Q: The target is a DUF3052 domain-containing protein: MDEKSFVKLGIKEHSSVLVFSPPEIVVQDISNMTLPSGSKISYIPNDLFDIALIFVRNQLDVLELAAASVAALKRGGNLWFAFPAKGSRLETDLSESVGWATLVDSGWSKKEYFDLNNGWTAIKFTEPRI

The starting antibody Fv, with its heavy chain (HC) and light chain (LC) each numbered sequentially, is: VH: QVQLQESGPGLVKPSETLSLTCTVSGFSISGYYWHWVRQAPGKGLEWLGVISGKGYTAYNTPFTSRLTISVDTSKNQFSLKLSSVTAADTAVYYCARLKNRGDDHWGQGTLVTVSS VL: EIVLTQSPDFQSVTPKEKVTITCRASQSVNSHLHWYQQKPDQSPKLLIKHASTLQSGIPSRFSGSGSGTDFTLTINSLEAEDAATYYCQQLFSYPETFGQGTKLEIK

A: All the structures and binding effects discussed here are computed predictions rather than measurements.

Q: What does LC Y94K, in CDR-L3, do?

A: It is expected to hurt badly, so the starting design remains the baseline. The tyrosine rests against target I44 and P45 and hydrogen-bonds to the P45 backbone. With lysine, no reliable binding arrangement emerges. A flexible, charged chain is probably a poor substitute for a ring on this nonpolar stretch of loop.

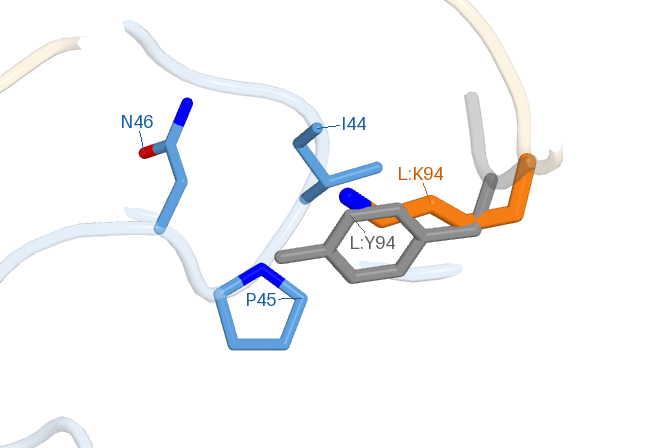
LC Y94K is overlaid on the baseline pose, with the old side chain gray, the new one orange and target I44, P45 and N46 blue. Throughout, dashed lines are the polar contacts of just the one model drawn; some don't hold up in repeat predictions, and the text doesn't count them.

Q: How about HC Y56D, in CDR-H2?

A: This mutant is far inferior by the score. The tyrosine lies against A68 in a target helix, whereas the aspartate version cannot be placed with confidence. Alanine offers only a methyl group, so a short acid plausibly loses the packing and finds nothing to offset its charge.

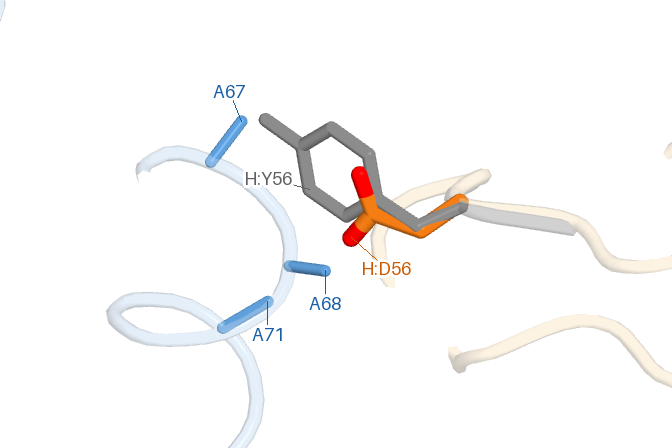
HC Y56D is overlaid on the baseline pose beside target A67, A68 and A71.

Q: And LC N30L, in CDR-L1?

A: It comes out about level with the baseline and is not kept. Asparagine's hydrogen bond to target S31 gives way to leucine packing against target Y43, while HC R101 gains a backbone hydrogen bond to target D47. The gains and the loss may roughly cancel.

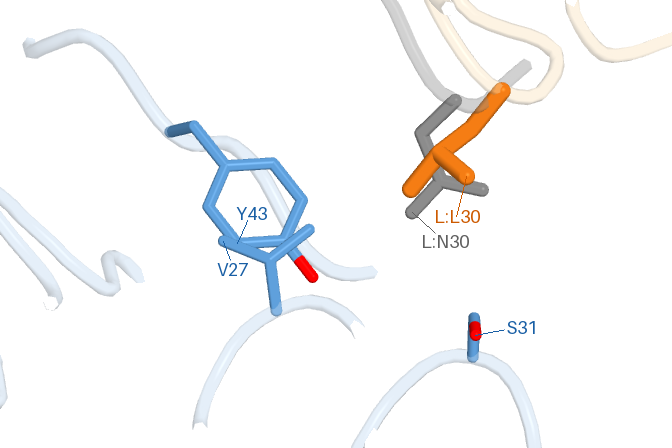
LC N30L is shown with target V27, S31 and Y43.

Q: What happens with LC F92H, in CDR-L3?

A: The replacement is expected to hurt greatly. Phenylalanine nestles against target V27 and Y43, but histidine leaves the complex uncertain. Although also aromatic, histidine is smaller and more polar, which suggests that this patch needs a hydrophobic partner.

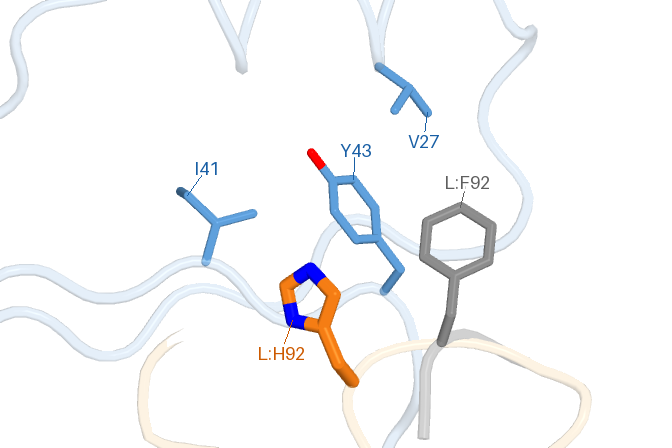
LC F92H appears beside target V27, I41 and Y43.

Q: How does HC Y33R, in CDR-H1, fare?

A: By the score, it is much inferior to the baseline. Tyrosine lies along the target loop at P45, N46 and D47, and the arginine mutant has no dependable pose. A positive charge might look attractive near D47, but arginine may not fit this space.

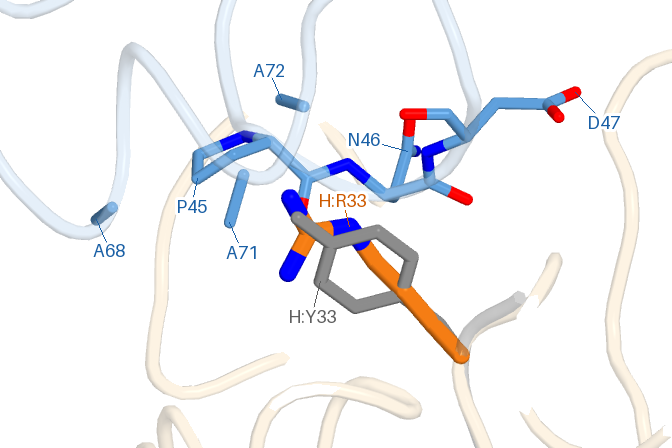
HC Y33R is overlaid on the baseline pose near target P45, N46 and D47.

Q: What about HC Y33L at the same position?

A: Leucine is also expected to hurt severely. The ring's packing along target P45 to D47 is removed, and no trustworthy arrangement replaces it. Being hydrophobic is apparently not enough here.

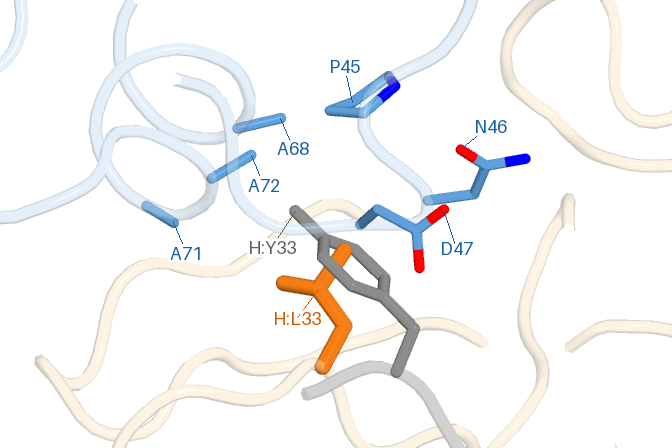
HC Y33L is shown with target P45, N46 and D47.

Q: What comes of HC N100A, in CDR-H3?

A: Little changes by the score, and the baseline stands. Asparagine sits against target D47 and makes a backbone hydrogen bond to it, while alanine only grazes target N46 and D47. Those asparagine contacts seem to contribute little in this setting.

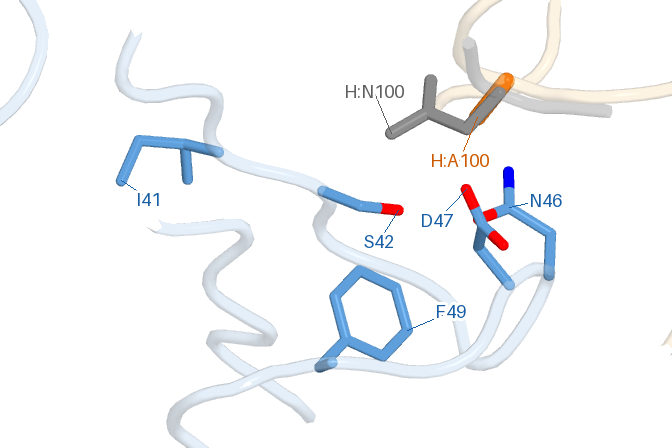
HC N100A is drawn among target I41, S42, N46, D47 and F49.

Q: Back in CDR-H1, how does HC Y33M compare?

A: It roughly ties with the baseline, so tyrosine stays. Methionine keeps the packing against target N46 and D47 but gives up P45. A ring thus appears dispensable, perhaps because this flexible, nonpolar chain can adapt to the loop.

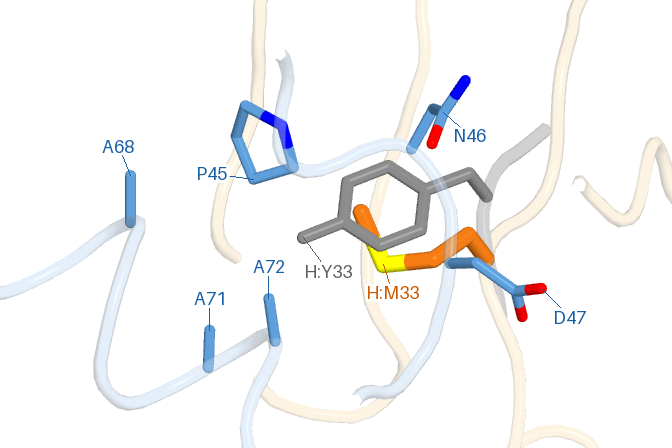
HC Y33M appears with target P45, N46 and D47.

Q: And HC Y33I?

A: This replacement is expected to be about neutral and is not adopted. Isoleucine also keeps target N46 and D47, exchanging P45 for L48. Since its isomer leucine fares so poorly, shape may matter, though the contacts do not explain the gap.

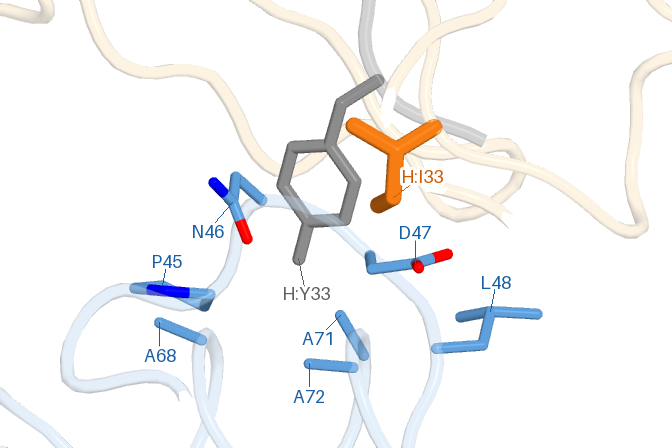
HC Y33I is shown near target P45, N46, D47 and L48.

Q: What is the effect of LC Y94I?

A: The mutant is inferior by a wide margin on the score, with no convincing bound structure. Isoleucine is nonpolar, but it lacks both the flat ring that covers target I44 and P45 and a hydroxyl for the P45 backbone. Either loss could be responsible, as with lysine.

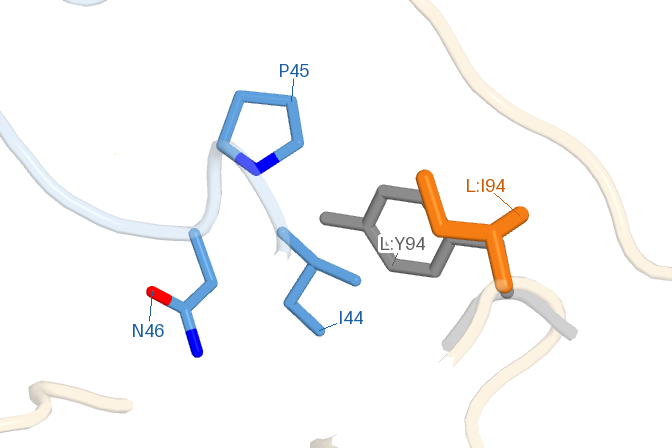
LC Y94I is drawn beside target I44, P45 and N46.

Q: Where does HC Y33N land?

A: It is expected to hurt a great deal, and its placement on the target is unresolved. Asparagine is probably too short and polar to replace tyrosine along target P45 to D47. Of the replacements here, only methionine and isoleucine hold level, and both preserve packing on N46 and D47.

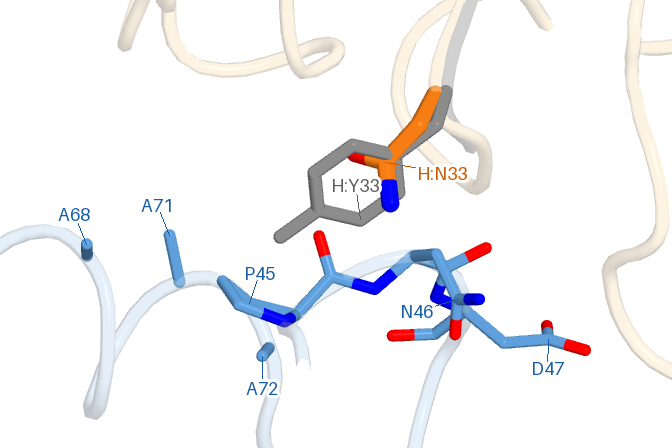
HC Y33N is overlaid on the baseline pose beside target P45, N46 and D47.

Q: What does LC F92D do?

A: The score marks it as far inferior. Phenylalanine's contact with target V27 and Y43 gives way to an uncertain complex. Burying a carboxylate against such side chains is generally costly, and together with histidine, this result points to a need for nonpolar bulk.

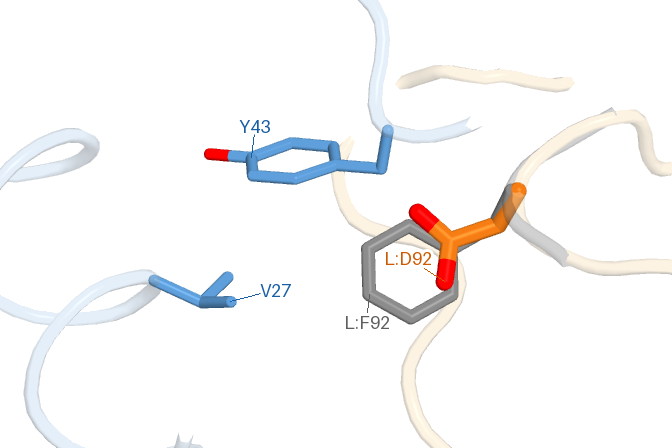
LC F92D is overlaid on the baseline pose with target V27 and Y43.

Q: How about HC G31D, in CDR-H1?

A: It is superior by the score and becomes the baseline. Glycine and aspartate both just brush target L48, so the contacts do not account for the gain. Aspartate might restrict the loop's flexibility, but that is conjecture.

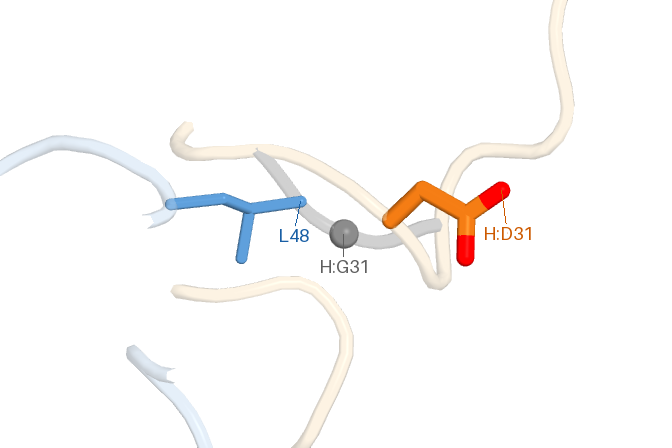
HC G31D is shown next to target L48.

Q: What happens with HC A58F, in CDR-H2?

A: The replacement is expected to help, and it joins HC G31D in the baseline. Alanine has no consistent contact with the target, whereas phenylalanine reaches target P45. Aromatic rings pack well against proline, so the gain plausibly comes from covering more of a residue already met by HC Y33 and LC Y94.

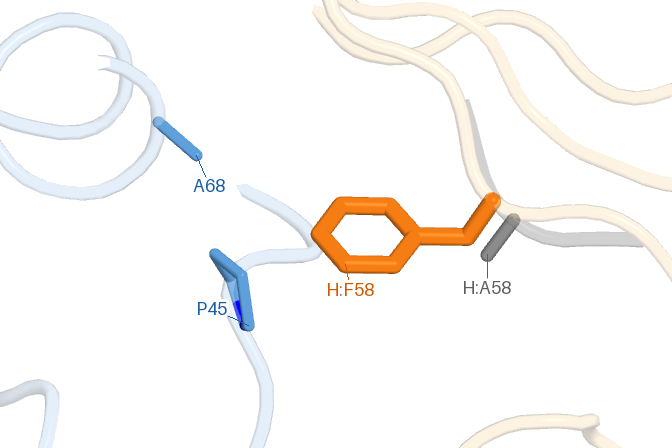
HC A58F appears with target P45 and A68.

Q: And HC K99S, in CDR-H3?

A: By the score this mutant is superior, so serine is carried forward too. Despite its opposite charge, lysine only skims target D47, while serine hydrogen-bonds to it. HC R101 also gives up its contact with target K40 to pack against D47 and form a salt bridge. The smaller residue may let the loop settle around that acid.

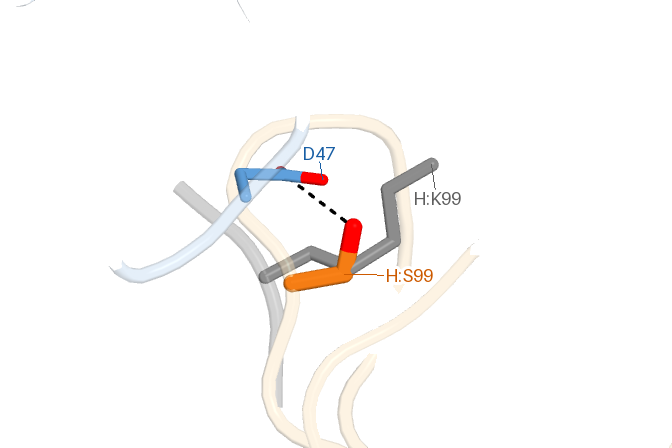
HC K99S is drawn with target D47.

Q: How does LC S93V, in CDR-L3, fare?

A: It is expected to make little difference, and serine is retained. Either side chain has only glancing contact with target I44, so extra hydrophobicity seems to have little to act on.

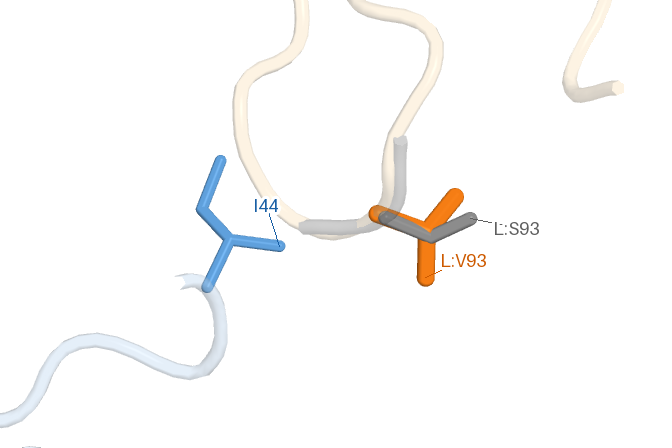
LC S93V is shown beside target I44.

Q: Which design is best overall?

A: The one carrying HC G31D + HC A58F + HC K99S is far superior to the start by the score, and its interface is predicted with confidence. Its sequence is: VH: QVQLQESGPGLVKPSETLSLTCTVSGFSISDYYWHWVRQAPGKGLEWLGVISGKGYTFYNTPFTSRLTISVDTSKNQFSLKLSSVTAADTAVYYCARLSNRGDDHWGQGTLVTVSS VL: EIVLTQSPDFQSVTPKEKVTITCRASQSVNSHLHWYQQKPDQSPKLLIKHASTLQSGIPSRFSGSGSGTDFTLTINSLEAEDAATYYCQQLFSYPETFGQGTKLEIK

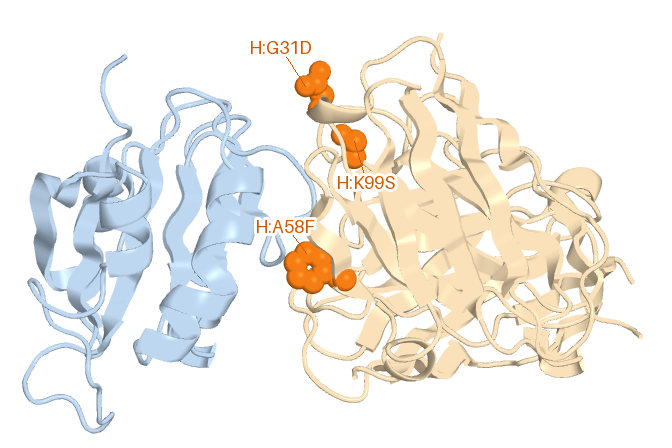
The whole final complex shows the target in pale blue and the binder in pale orange, with side chains that differ from the start as orange spheres.

Q: What does this target want from a binder?

A: The predictions favor aromatic side chains on its nonpolar patches: LC F92 on target V27 and Y43, LC Y94 on target I44 and P45 with a hydrogen bond to the backbone, HC Y56 on target A67, A68 and A71, and HC F58 on target P45 and A68. Along target N46 and D47, HC position 33 accepts tyrosine, methionine or isoleucine.

Around target D47, they favor a small hydrogen-bonding serine at HC position 99, accompanied by a salt bridge from HC R101. Aspartate is preferred to glycine at HC position 31 for unclear reasons, while HC N100, LC N30 and LC S93 each tolerate the one replacement tried.

To preserve predicted binding, avoid aspartate at HC position 56, histidine or aspartate at LC position 92, lysine or isoleucine at LC position 94, and arginine, asparagine or leucine at HC position 33.